A review of minibinder mutations against RecO

The target was the DNA repair protein RecO from Saganbacteria, possibly a single domain of it: MALYKTKGIVLKTRPFEETAKIVTFFTKDFGKINAIAKGAKRPNSKFGGRLEPLTLLDLSVAKGRNLDILSQSETIQNYQEVRNSHDKLMLAFYFVKIILKASDEYQPNPNLFKLLFYSLEKLRLSENIGGLDTYFEVNFLRVEGLFRPQVQPDILIGEHLGEDIRLWKR

The starting design was a 79-residue helical minibinder: MDKEIEELLESVKDEKAKKMFKEMVKLVEENKKDPKKAIKILDKYVDKAFENIDDDEGFDKFRKIMQILEKIIKEEMEQ

Predicted starting complex, target first:
Amino acid sequence: MALYKTKGIVLKTRPFEETAKIVTFFTKDFGKINAIAKGAKRPNSKFGGRLEPLTLLDLSVAKGRNLDILSQSETIQNYQEVRNSHDKLMLAFYFVKIILKASDEYQPNPNLFKLLFYSLEKLRLSENIGGLDTYFEVNFLRVEGLFRPQVQPDILIGEHLGEDIRLWKR
Amino acid sequence: MDKEIEELLESVKDEKAKKMFKEMVKLVEENKKDPKKAIKILDKYVDKAFENIDDDEGFDKFRKIMQILEKIIKEEMEQ
């Protein structure tokens, strides 16, 4: 079974079987991936509960037939400053949801990964988050080649995704 | 200057990125006793990194330097 290494941000998790989780990562080198974290729900898990959304990790992943298997992870950034602020957390999940809906599985998009990473860094460092939603939206549209200056960015993203994303900012 | 930062800076192969990182480090060091100003400097250089760093080496070096600078700022706040 071949291993691959990359940096990834946890977008979401869900329970899988009795003791595992399926973790969706947005990765620097491999796009959006899904991997089984075996035993992640056990009290003595080697992953130690560090596989929650809005966590940046170094990953070692084994390629599987249907789903990849998470072999090792090392936390780079847990975004505690974001988690401690309701407004920052809501905006971070807004970014994550756009990435989840916009990304194809296993399609590398390093510029979109950089956007998510740098947007989360700006959010983490900021005292006043006004305008950071627009910052992300405009740069997302530019990265995806969809930017039009005459139309509100959230409307353009919503047209692209087929949803009214303004409701996601709450 | 922090020895780990000095080693990271000297390891940067792209001279344009190295110059930008050195500027960031200098400005943060000069302002570390004013944490709000130091953090605004970091925020400005996040924008510059997004706009100007196109390779994996630059990304990784920037991230590591940022982490060390934040540690320095936090230690100043605790004093």

All structures and binding outcomes described here were computed, not measured.

The binder lay with its third and fourth helices against a mostly helical face of RecO. Its Val46, Ala49, Phe50, Phe59 and Phe62 gathered around the target's Tyr118, while its Asp43, Asp47, Asp56 and Asp60 paired with target lysines. Each round was compared with the template, meaning the best design up to that point.

Round 1. Serine was put in place of Gly58, which sat in helix 4 with no lasting target contact. With this mutation, recognition was predicted to continue essentially unaltered, and the template stood. The serine also stayed clear of RecO, and small rearrangements among other contacts brought no net advantage.

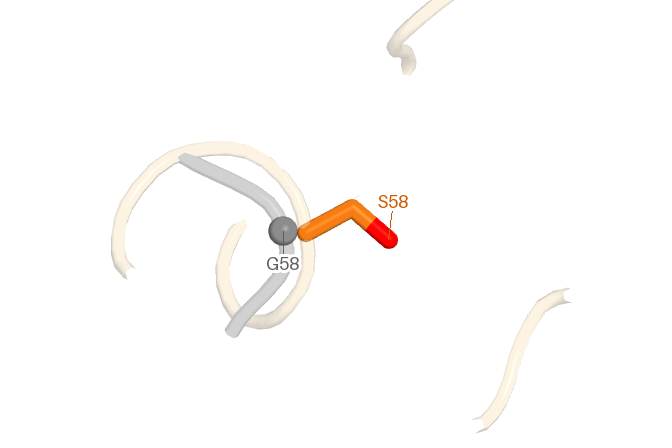
Serine in place of Gly58, with old side chains gray, new ones orange and target residues blue in these close-ups, though no target residue is near enough to appear here. Dashes in these pictures mark polar contacts in a single prediction; the text goes by what most predictions agree on, which may be fewer bonds.

Round 2. Serine in place of Asp56 altered a helix 4 residue that formed a salt bridge with the target's Lys28 but lay near its like-charged Asp29. This tended to leave modelled binding alone and was not kept. Ser56 hydrogen-bonded to Lys28, so the lost attraction may have been offset by the lost repulsion.

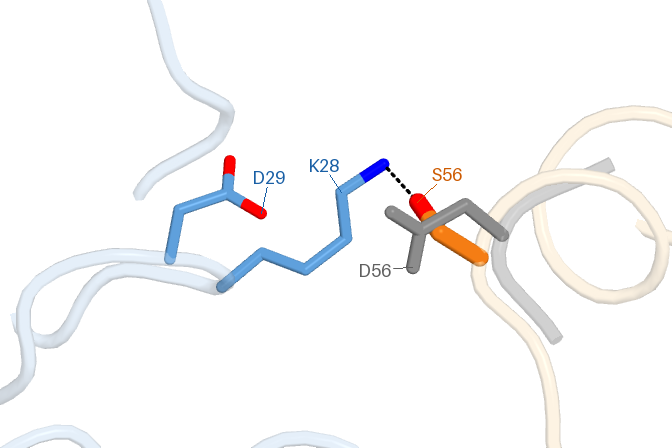
Serine in place of Asp56, with the target's Lys28 and Asp29.

Round 3. Glutamate in place of Asp56 lengthened the same acidic side chain beside the target's Lys28 and Asp29. In simulations, the variant was predicted to bind about as favorably as the template, which was retained. Glu56 rested against Lys28 and kept both the salt bridge and the unfavorable neighbor, apparently preserving the balance.

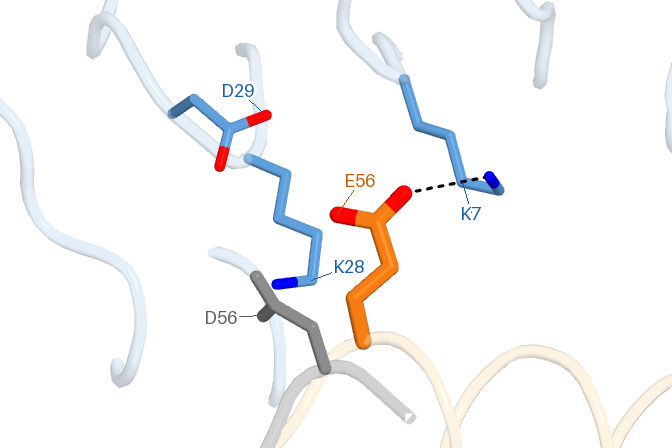
Glutamate in place of Asp56, with the target's Lys7, Lys28 and Asp29.

Round 4. Threonine was put in place of Phe62, a helix 4 residue lying against the target's Tyr118. Recognition was predicted to deteriorate, and the mutation was dropped. The variant could not be placed reliably on RecO. A small polar side chain probably could not replace the ring's nonpolar surface, and might also have unsettled the helix.

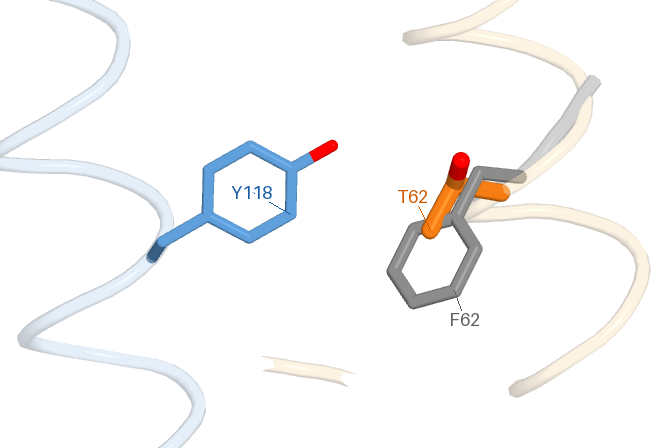
Threonine in place of Phe62, with the target's Tyr118.

Round 5. Isoleucine in place of Lys74 changed a helix 4 position that had no consistent contact with RecO. It tended to leave predicted binding where it was, and the template stayed. Ile74 found no partner either.

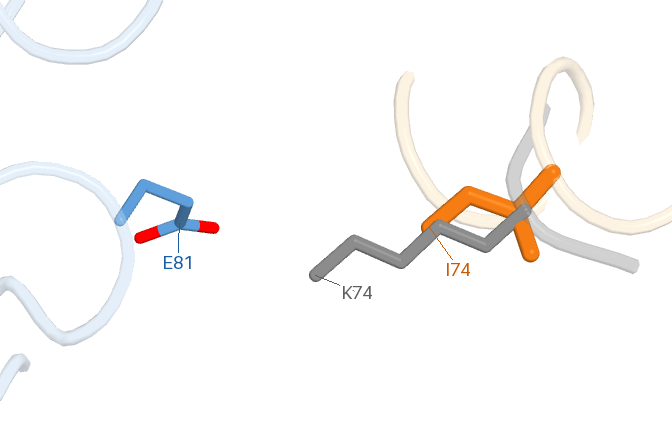
Isoleucine in place of Lys74, with the target's Glu81.

Round 6. Isoleucine in place of Ala49 enlarged a helix 3 side chain touching the target's Tyr118. The simulated variant was expected to bind about as well as the template and was set aside. Ile49 met the same tyrosine and nothing more, suggesting room for bulk but little to gain from it.

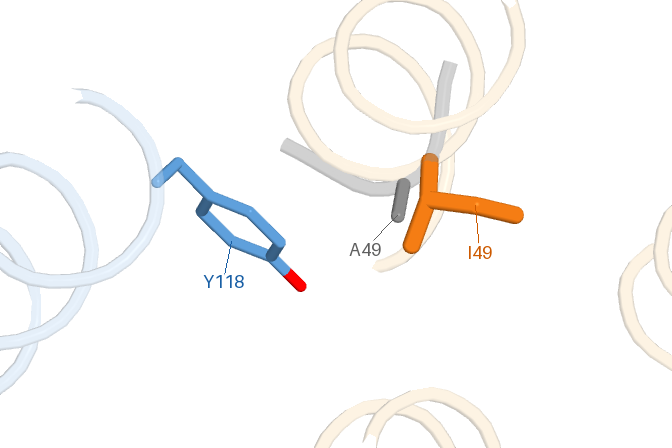
Isoleucine in place of Ala49, with the target's Tyr118.

Round 7. Asparagine was put in place of Asp43, which formed a salt bridge from helix 3 to the target's Lys122. Recognition was expected to remain much the same, so the template did not change. Asn43 hydrogen-bonded to the target's Lys122 and Ser126 and touched its Leu125, which plausibly made up for the missing charge.

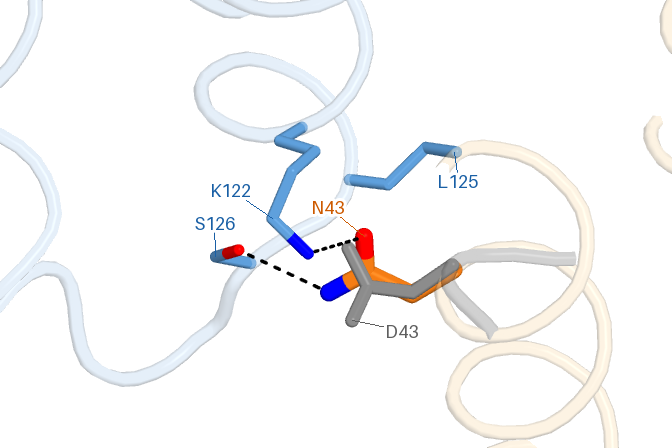
Asparagine in place of Asp43, with the target's Lys122, Leu125 and Ser126.

Round 8. Leucine in place of Arg63 changed a helix 4 residue that leaned on the target's Ile76 and Phe117, close to its positively charged Lys7. This improved modelled binding, and the variant became the template. Leu63 kept both nonpolar contacts and also settled against Lys7. The likely benefit was removing charge repulsion while suiting a hydrophobic patch. Elsewhere, the binder's Asp43 reached the target's Leu125 and Ser126, and its Phe50 reached the target's Tyr135.

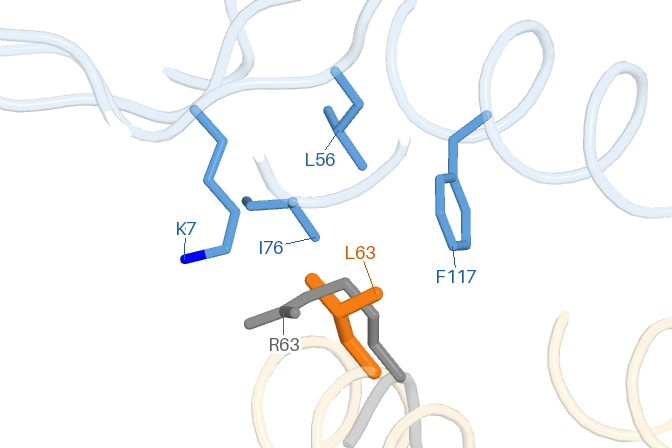
Leucine in place of Arg63, with the target's Lys7, Leu56, Ile76 and Phe117.

Round 9. Glutamine in place of Asp47 neutralized a helix 3 residue that lay against the target's Lys122 in a salt bridge. In simulations, the variant was predicted to bind less favorably than the template, and it was discarded. Gln47 left the lysine and hydrogen-bonded to the target's Tyr135, apparently a poor exchange for the ion pair.

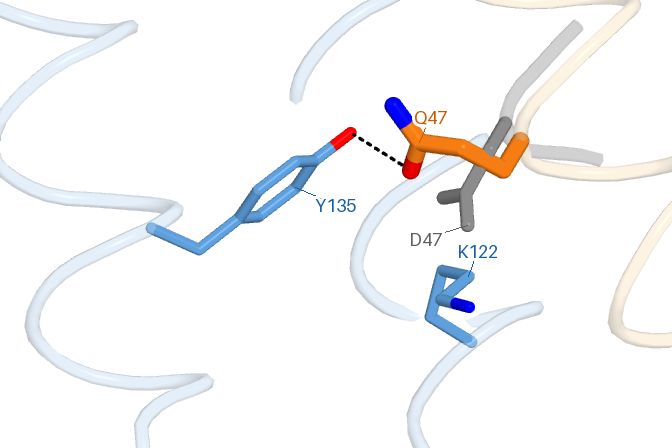
Glutamine in place of Asp47, with the target's Lys122 and Tyr135.

Round 10. Tyrosine was put in place of Val46, which nestled from helix 3 among the target's Tyr118, Glu121 and Lys122. Recognition was predicted to deteriorate sharply, and the valine was kept. Tyr46 gained a hydrogen bond to Glu121 and contact with the target's Leu125, but lost Lys122. The binder's Asp43 and Phe50 also lost the contacts gained in round 8, suggesting that the large ring displaced the helix.

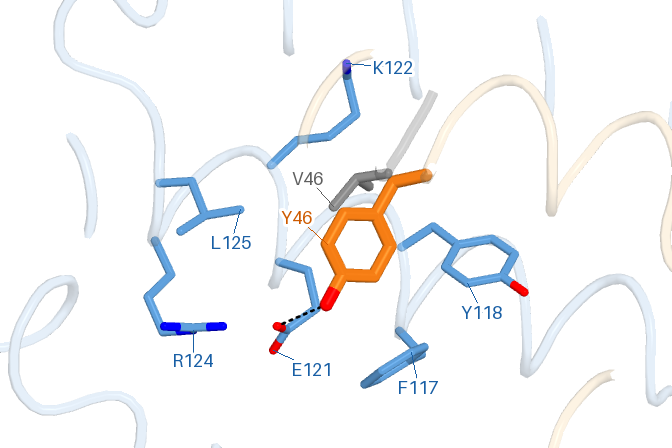
Tyrosine in place of Val46, with target residues including Tyr118, Glu121, Lys122 and Leu125.

Round 11. Tyrosine in place of Phe50 added a hydroxyl to a helix 3 ring surrounded by the target's Leu115, Tyr118, Tyr135 and Asn139. The mutation improved computed binding and entered the template. Tyr50 had the same neighbors and no new hydrogen bond, so the contacts did not explain the gain. The hydroxyl may simply have suited a partly polar pocket.

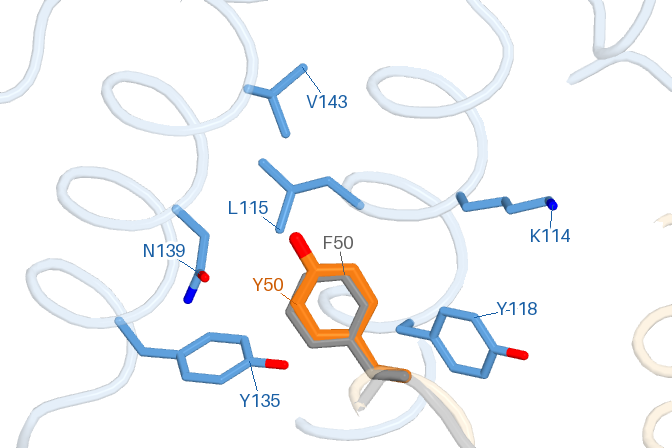
Tyrosine in place of Phe50, with target residues including Leu115, Tyr118, Tyr135 and Asn139.

Round 12. Lysine in place of Gln79 altered the binder's last residue, which had no stable hold on RecO. The simulated variant was predicted to bind about as favorably as the template and was not adopted. Lys79 likewise remained away from the interface.

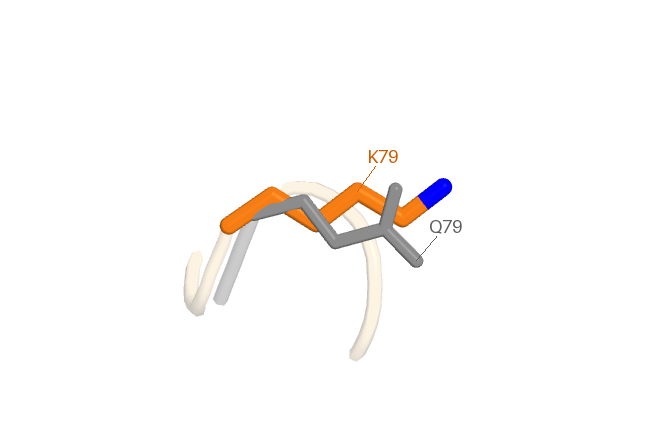
Lysine in place of Gln79, with no target residue near enough to show.

Round 13. Glutamine in place of Asp43, isoleucine in place of Ala49 and glutamine in place of Asp56 were introduced together. Asp43 had touched the target's Lys122, Leu125 and Ser126, Ala49 its Tyr118, and Asp56 its Lys28. Recognition was predicted to fall steeply, and the set was rejected. Gln43 held only Ser126, Ile49 stayed on Tyr118, and Gln56 touched Lys28 without a salt bridge. The binder's Val46 lost the target's Tyr118 and Lys122, while new contacts formed at the target's Lys114, suggesting that the binder had shifted. No single mutation could be blamed, though Ile49 alone had been tolerated on the starting design.

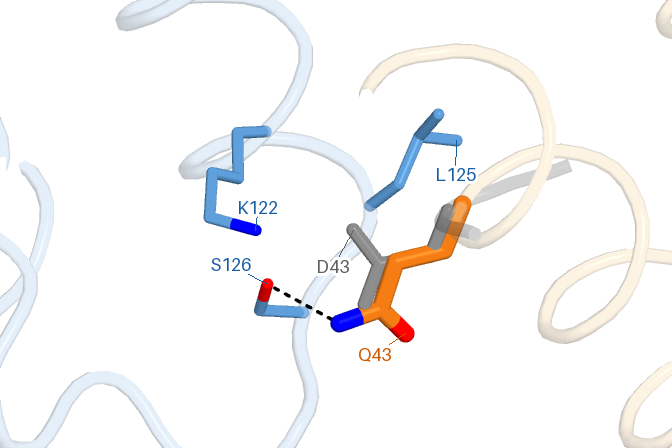
Glutamine in place of Asp43, with the target's Lys122, Leu125 and Ser126.

Round 14. Lysine in place of Tyr50, lysine in place of Asp56 and arginine in place of Phe59 were combined. Tyr50 had filled the pocket by the target's Tyr118 and Tyr135, Asp56 had paired with its Lys28, and Phe59 had spanned its Lys28, Phe113, Lys114, Phe117 and Tyr118. The combination greatly worsened predicted binding and was abandoned. No dependable binding arrangement emerged. Losing aromatic packing and bringing positive charge to a lysine-rich surface probably both hurt, but the effects could not be separated.

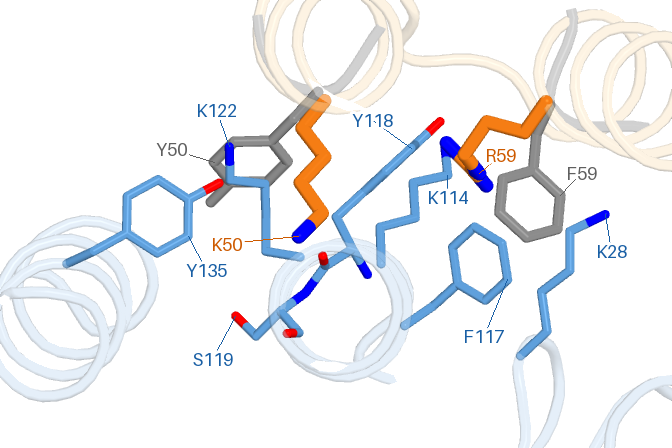
Arginine in place of Phe59 and lysine in place of Tyr50, overlaid on the template's pose, with target residues including Lys28, Lys114, Phe117, Tyr118 and Tyr135.

Round 15. Asparagine in place of Asp43 was tried on the current template, where the aspartate paired with the target's Lys122 and touched its Leu125 and Ser126. In simulations, the variant was expected to bind about as favorably as the template, which stayed. Asn43 gave up Lys122 but retained the other contacts, suggesting that this salt bridge was dispensable.

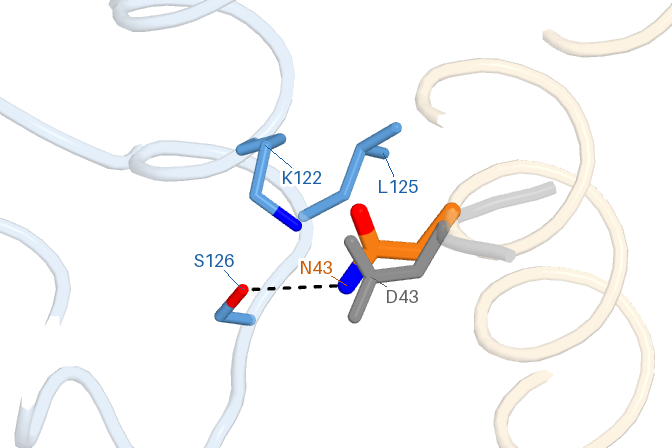
Asparagine in place of Asp43, with the target's Lys122, Leu125 and Ser126.

Round 16. Isoleucine was put in place of Leu63, which rested on the target's Lys7, Ile76 and Phe117. Recognition was predicted to improve, and this became the template. Ile63 lost Ile76 but kept the others, while the binder's Phe62 gained contact with Phe117. The different branching may have let the neighboring ring sit closer.

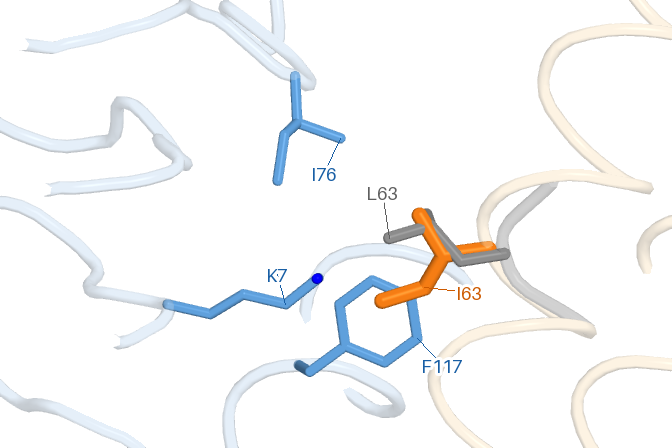
Isoleucine in place of Leu63, with the target's Lys7, Ile76 and Phe117.

Round 17. Serine in place of Pro35, asparagine in place of Asp43 and phenylalanine in place of Tyr45 were made together in helix 3. Only Asp43 had steadily touched the target, at Lys122, Leu125 and Ser126. The combination improved modelled binding and was carried forward. Asn43 kept Leu125 and Ser126, while Ser35 and Phe45 stayed off the target. Asn43 alone had made little difference on earlier templates, so an effect within the binder was possible, but the contacts did not explain the gain or single out a mutation.

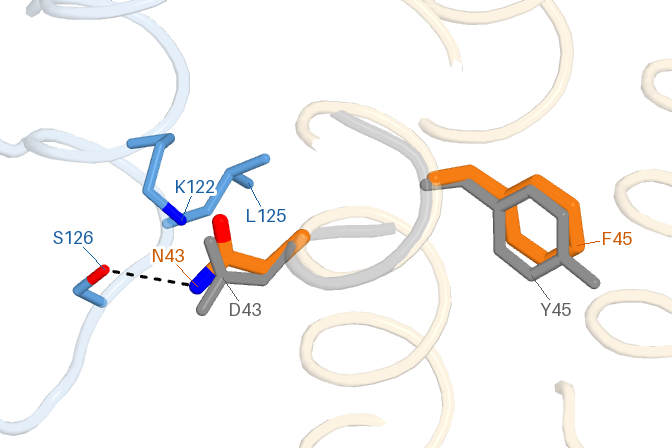
Asparagine in place of Asp43 and phenylalanine in place of Tyr45, with the target's Lys122, Leu125 and Ser126.

The best design overall came from round 17 and carried Ser35, Asn43, Phe45, Tyr50 and Ile63. It was predicted to bind far better than the starting design, with a confidently modelled interface: MDKEIEELLESVKDEKAKKMFKEMVKLVEENKKDSKKAIKILNKFVDKAYENIDDDEGFDKFIKIMQILEKIIKEEMEQ

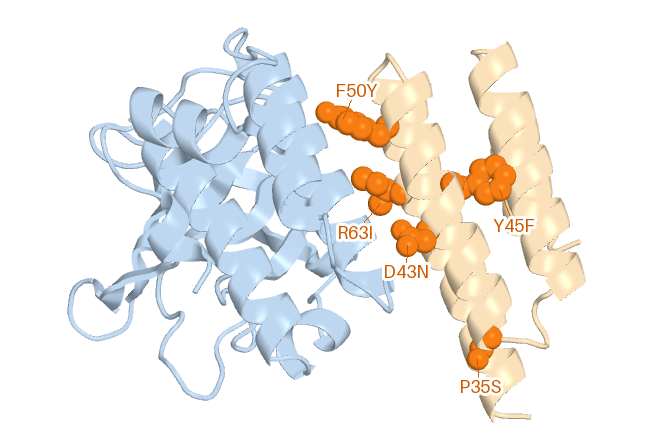
The final complex, with the target pale blue, the binder pale orange and side chains that differ from the start as orange spheres.

The predictions favored a largely nonpolar center around the target's Phe117 and Tyr118. On the binder, that meant compact valine at 46, tyrosine ahead of phenylalanine at 50, and phenylalanine at 62. Phe59 also made broad contact, though it was never changed alone. At 63, beside the target's Lys7, isoleucine was preferred to leucine, and leucine to arginine.

Around that center, the predictions favored an acid at binder position 47 for the target's Lys122. Position 43 accepted aspartate or asparagine, 56 accepted aspartate, glutamate or serine, and 49 accepted alanine or isoleucine. The mutations tried at 58, 74 and 79 offered little. The predictions argued against a bulky ring at 46, a small polar residue at 62, combined glutamines at 43 and 56 alongside Ile49, and clustered positive charge facing the target's lysines.